# Mutating a minibinder against a DUF7352 protein

The starting design is a helical, 68-residue minibinder that lays its fourth helix across the strands and loops of a DUF7352 domain-containing protein from Pseudomonadota.

Target sequence: MKTIWKYTLQPDIILEMPAGAEVLSVREQGDEINMWALVDPNAEKEERRFMGFGTGHDVPSAMFKKFIGTAHLQGGSLVFHVFETYL

Starting binder: NLEDYSKKELAKLLREAIENGDDEKAEKIIAAYEKLKEKDPEKYRKSIAEFIIFDYRLAKEEKEKAAQ

All structures and binding effects here are predictions, not experimental measurements.

Binder Ile48, Phe51 and Ile52 cover a hydrophobic patch that includes target Ile33, Leu73 and Phe80. Binder Asp55 hydrogen-bonds to target His57 and the Gly54 backbone, while the first helix contributes salt bridges. Each mutant is built on and compared with the incumbent, the best design so far.

## K7R + L58I

Q: What do two conservative swaps, K7R + L58I, achieve?

A: Predicted binding is essentially unchanged, so the starting design stays. Arg7, in the first helix, preserves the salt bridges to target Asp31 and Glu32. Ile58, in the fourth, adds contact with target Phe53, but binder Arg15 loses its bridge to target Glu28.

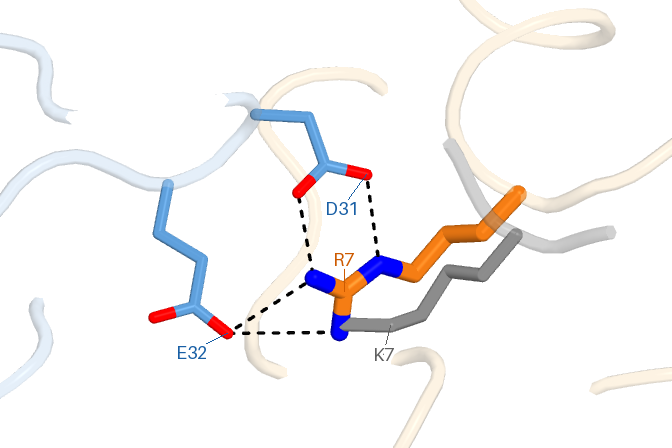
K7R beside target Asp31 and Glu32, with the old side chain gray, the new one orange and target residues blue. Dashes in these pictures mark polar contacts in a single prediction; the text follows the consensus of the predictions, so the two can differ.

## K46R + L58Y

Q: How do the larger side chains of K46R + L58Y fare?

A: The modelled interaction gets weaker. Loop residue Arg46 bonds to target Thr8 and Glu32, and Tyr58 reaches target Phe53, Val59 and Pro60. However, binder Ile48 and Ile52 lose target Ile33 and Leu73 respectively, which may outweigh those gains.

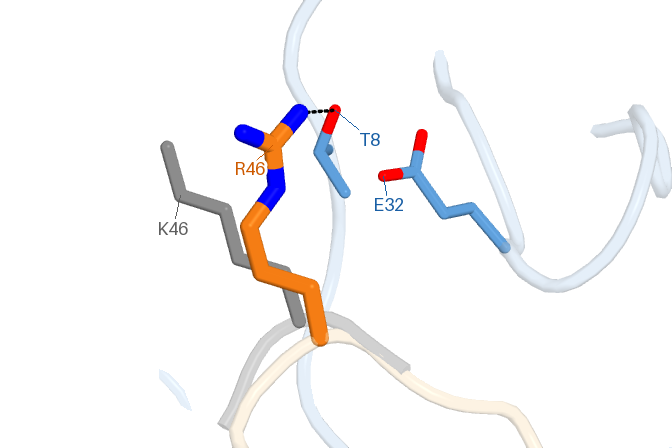
K46R with target Thr8 and Glu32.

## S47D + I48T

Q: What happens with S47D + I48T, where the fourth helix begins?

A: Predicted binding is reduced. Asp47 puts a negative charge beside target Asp31, while Thr48 keeps the backbone hydrogen bond there but leaves target Ile33. Repulsion and lost hydrophobic contact could both contribute.

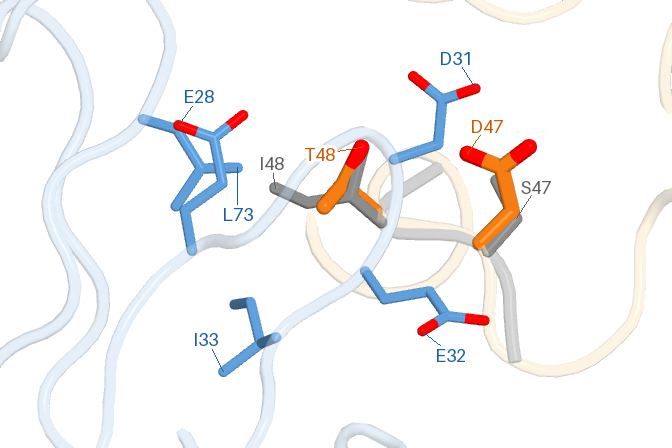
S47D + I48T near target Glu28, Asp31, Glu32, Ile33 and Leu73.

## F51W + E62M

Q: What follows from F51W + E62M, both on the fourth helix?

A: Predicted binding is improved, making this the incumbent. Trp51 places a larger ring against the same target residues, including Leu9, Ile33 and Phe80. Met62 gives up a hydrogen bond to target His57 and lies against target Asp58 and Val59. Fuller packing or removing an acid near that aspartate might explain the gain.

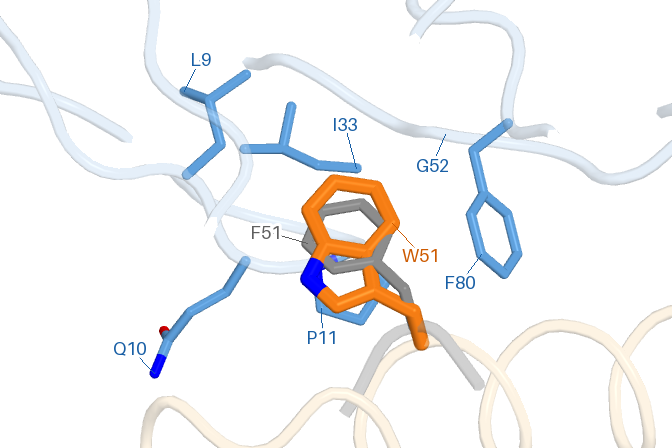
F51W among target Leu9, Gln10, Pro11, Ile33, Gly52 and Phe80.

## R15E + F54H

Q: How does the interface respond to R15E + F54H?

A: The modelled interaction gets much weaker. Glu15 reverses a charge on the first helix and hydrogen-bonds to the side chain of target Ser77 instead of its backbone. His54, on the fourth helix, retains target Pro11 but loses Asp12 and Met51.

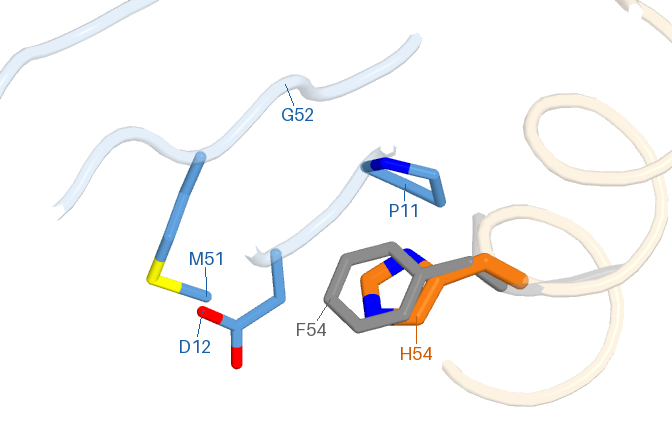
F54H with target Pro11, Asp12, Met51 and Gly52.

## R15Q + F54H

Q: And R15Q + F54H, with a neutral residue at 15?

A: Predicted binding is reduced, though less severely. His54 sheds the same contacts, and Gln15 bonds to target Gln74 rather than Ser77. Only position 15 distinguishes this mutant from the previous one, suggesting that negative charge there carries an extra cost.

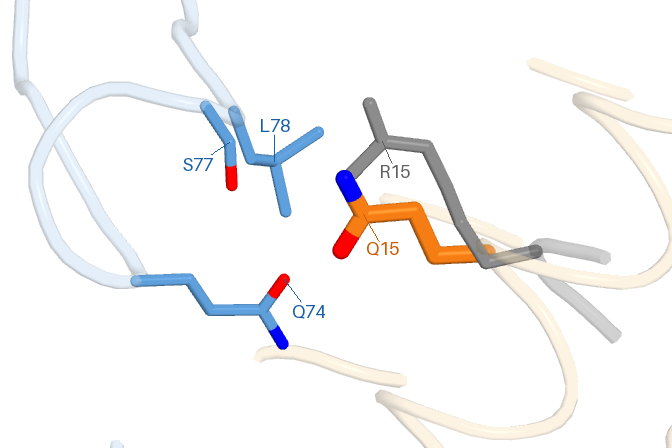
R15Q with target Gln74, Ser77 and Leu78.

## W51L + A66N

Q: What comes of W51L + A66N?

A: Predicted binding is greatly reduced, and the binder cannot be placed reliably. Ala66 only grazes target Asp58 in the incumbent, whereas Trp51 occupies the hydrophobic patch, so losing the ring is the likelier cause.

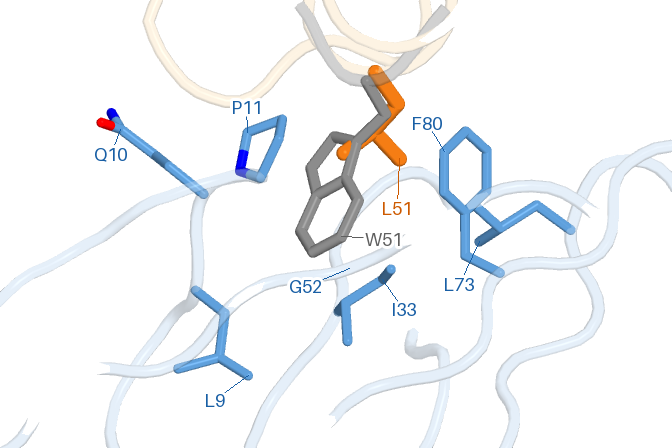
W51L with target residues including Leu9, Pro11, Ile33 and Phe80.

## E50M + M62K

Q: E50M + M62K makes the fourth helix more positive; with what effect?

A: The modelled interaction weakens sharply. Met50 adds contact with target Gln10, but Lys62 abandons methionine's packing against target Asp58 and Val59. Binder Phe54 also loses target Asp12 and Met51. An opposite charge nearby apparently does not replace close packing.

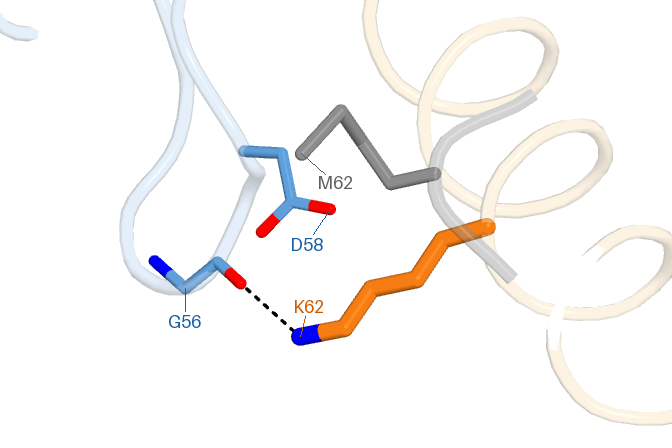
M62K near target Gly56 and Asp58, with the old binder overlaid on the new pose.

## E38A

Q: Does E38A, in the second helix, make a difference?

A: Predicted binding is about the same, and the mutation is not kept. Neither side chain makes lasting contact with the target, which probably explains the indifference.

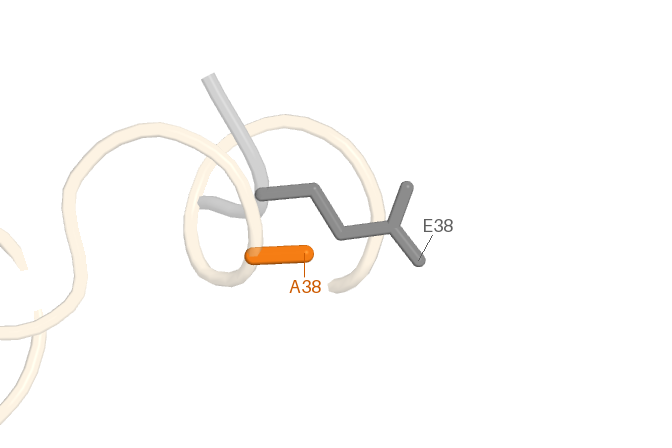
E38A, with no target residue near enough to draw.

## A59T

Q: What does A59T do on the fourth helix?

A: It greatly reduces predicted binding. Both residues rest against target His57, so the contacts leave this unexplained. Threonine's branched side chain may crowd the site or suit the helix poorly.

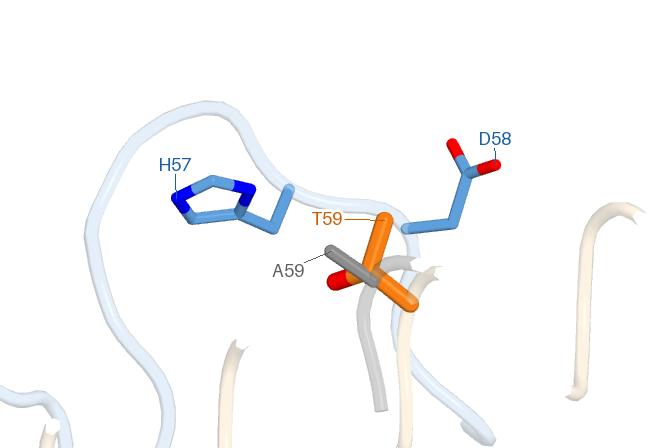
A59T beside target His57 and Asp58.

## K8E + L58I

Q: How does the pairing K8E + L58I perform?

A: The modelled interaction gets stronger, and both mutations enter the incumbent. Position 8 loses its glancing contact with target Asp31. Ile58 keeps target Phe53 but releases Pro60, and binder Phe54 now also meets target Phe53. That repacking may help, although neither mutation can be credited alone.

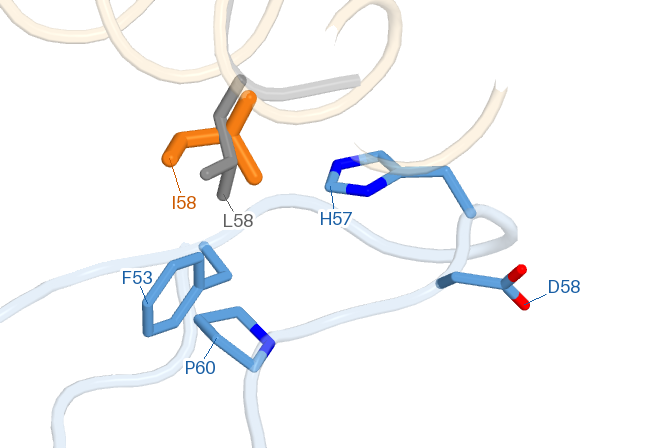
L58I with target Phe53, His57, Asp58 and Pro60.

## F54A

Q: What if F54A trims a ring to a methyl group?

A: Predicted binding is reduced. Ala54 still touches target Pro11 but no longer reaches Asp12, Met51 or Phe53, suggesting that the ring's breadth matters.

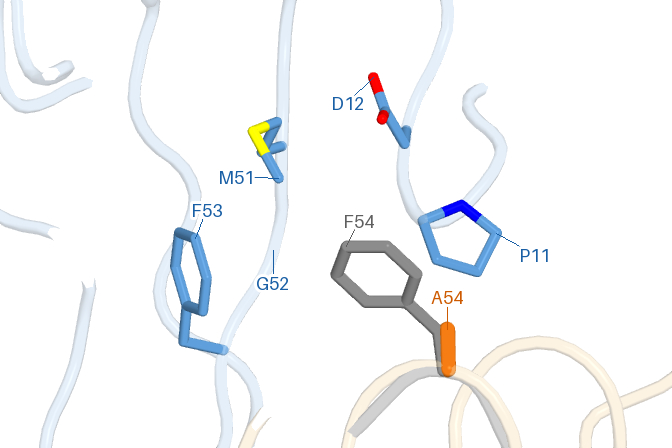
F54A with target Pro11, Asp12, Met51, Gly52 and Phe53.

## I58H

Q: How is the polar ring of I58H received?

A: The modelled interaction becomes far weaker. His58 keeps target Phe53 and hydrogen-bonds to the target Asp58 backbone, but binder Phe54 loses target Met51, and binder Met62 loses target Val59. The new bond seems not to repay the disturbed packing.

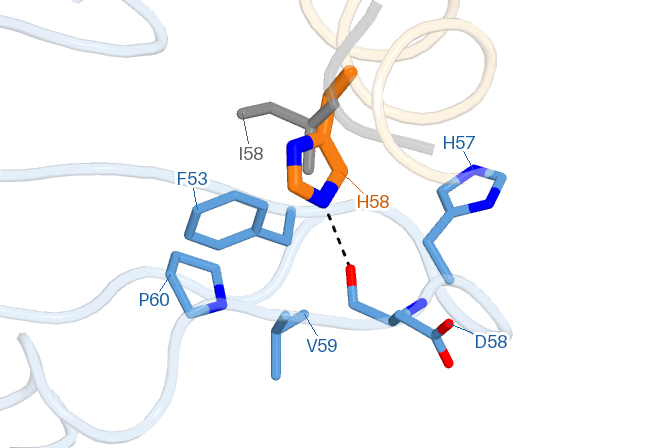
I58H among target Phe53, His57, Asp58, Val59 and Pro60.

## F54W + A59P

Q: Where does F54W + A59P lead?

A: Predicted binding falls steeply. Trp54 keeps phenylalanine's partners and bonds to the target Gly52 backbone, but binder Asp55 loses its bond to target Gly54. Proline lacks the amide hydrogen a helix needs, so distortion is plausible, though the pair does not isolate it.

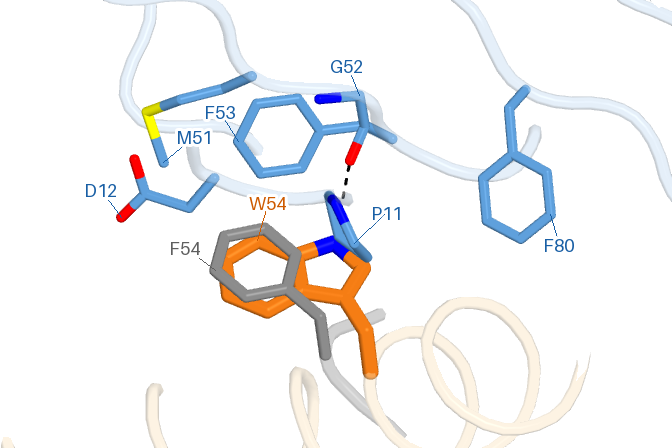
F54W with target Pro11, Asp12, Met51, Gly52, Phe53 and Phe80.

## E50V + D55G

Q: What results when E50V + D55G replaces two acids?

A: The modelled interaction is much weaker. Val50 still meets target Pro11, but Gly55 gives up the hydrogen bonds to target Gly54 and His57 and the contact with Phe80. Those losses, perhaps with glycine's flexibility, are the likelier cause.

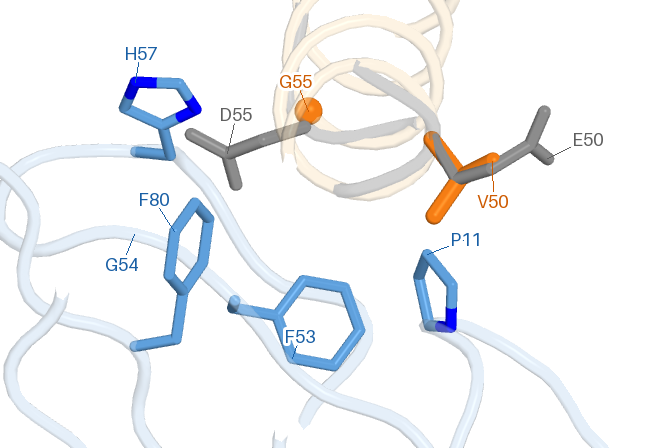
E50V + D55G with target Pro11, Phe53, Gly54, His57 and Phe80.

## D55Y

Q: What about an aromatic residue there, D55Y?

A: Predicted binding is greatly reduced. Tyr55 lies against target Gly54, His57, Leu78 and Phe80 but makes neither of aspartate's hydrogen bonds. Together with the glycine mutant, this suggests that the site favors a short hydrogen-bond acceptor.

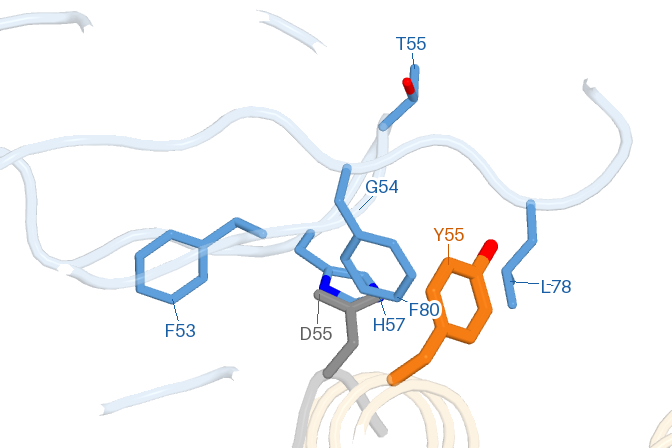
D55Y among target Phe53, Gly54, Thr55, His57, Leu78 and Phe80.

## I52T + F54Y

Q: I52T + F54Y adds two hydroxyl groups; what happens?

A: Predicted binding drops sharply, leaving no trustworthy pose to inspect. In the incumbent, Ile52 touches target Leu78, and Phe54 touches target Met51 and Phe53. Polar groups may suit these oily surfaces poorly.

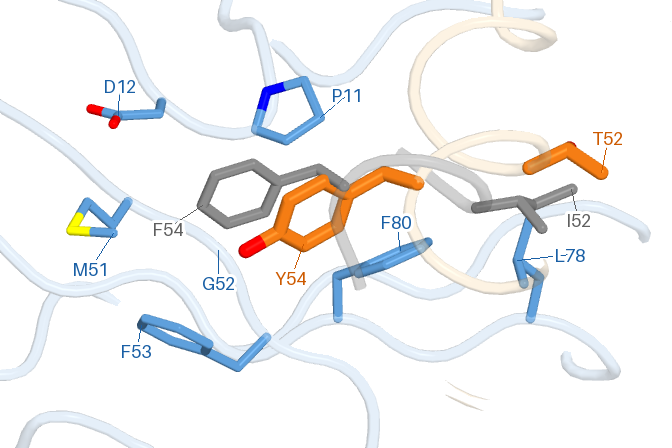
I52T + F54Y with target residues including Pro11, Met51, Phe53 and Leu78.

## K46F

Q: What does K46F do in the loop before the fourth helix?

A: Predicted binding is improved, and this mutant becomes the incumbent. Phe46 gives up the salt bridge to target Glu32, still touches that residue, and spreads over target Thr8, Leu9 and Gln10. Broad packing appears to be worth more here than the charge pair.

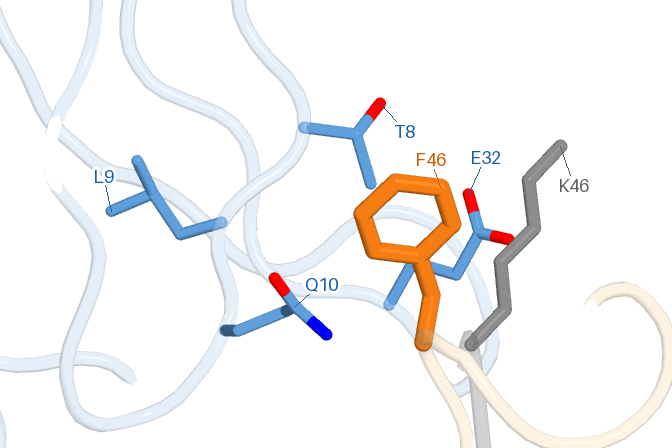
K46F against target Thr8, Leu9, Gln10 and Glu32.

## R15Q + M62F

Q: How does R15Q + M62F compare?

A: The modelled interaction gets weaker. Phe62 meets the same target residues as methionine: Asp58, Val59 and Pro60. Gln15 loses arginine's hydrogen bonds to target Gln74 and the Ser77 backbone, a possible cause, although the ring at 62 could also contribute.

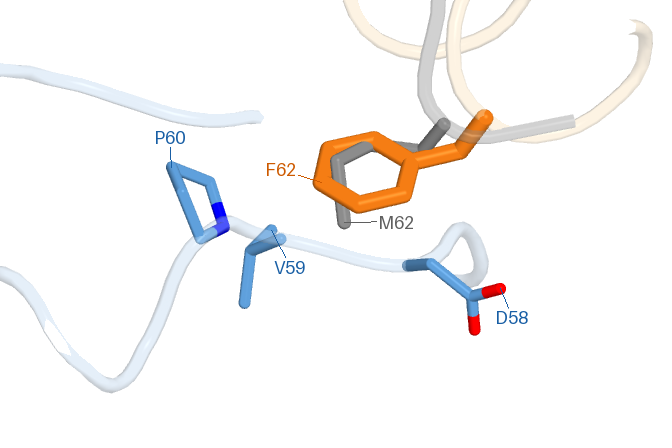
M62F beside target Asp58, Val59 and Pro60.

## K8E + K46F + F51W + L58I + E62M

The best design overall carries these five mutations. Its predicted binding is greatly improved over the start, and its interface is modelled with confidence.

Final binder: NLEDYSKEELAKLLREAIENGDDEKAEKIIAAYEKLKEKDPEKYRFSIAEWIIFDYRIAKEMKEKAAQ

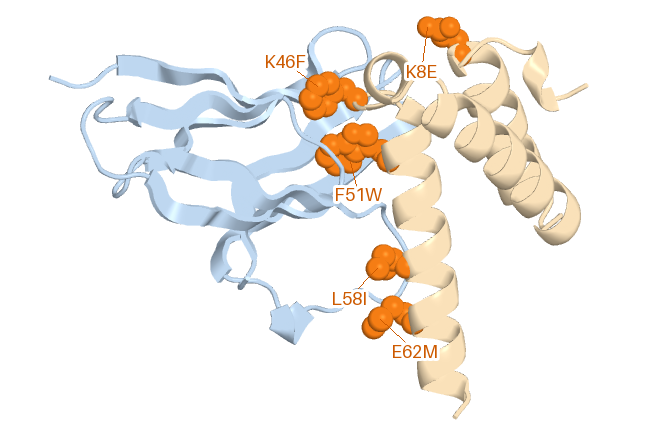
The final complex, with the target pale blue, the binder pale orange and the mutated side chains as orange spheres.

## What this target wants from a binder

The predictions favor a largely hydrophobic face on the fourth helix: a large aromatic at 51 against target Leu9, Ile33 and Phe80, phenylalanine at 54, isoleucines at 48, 52 and 58, and methionine at 62. Within that face, they favor Asp55 for its hydrogen bonds to target Gly54 and His57, and a small alanine at 59. Beyond the helix, they prefer an aromatic at 46 and arginine at 15, which bonds to target Gln74 and Ser77.

The predictions discourage shrinking the ring at 54, replacing Asp55, and placing histidine at 58 or threonine at 59. Paired mutants warn, less directly, against leucine at 51, acids at 15 or 47, polar residues at 48, 52 or 54, proline at 59 and lysine at 62. Extra contacts are no guarantee of stronger predicted binding, especially when existing packing or hydrogen bonds are lost in exchange.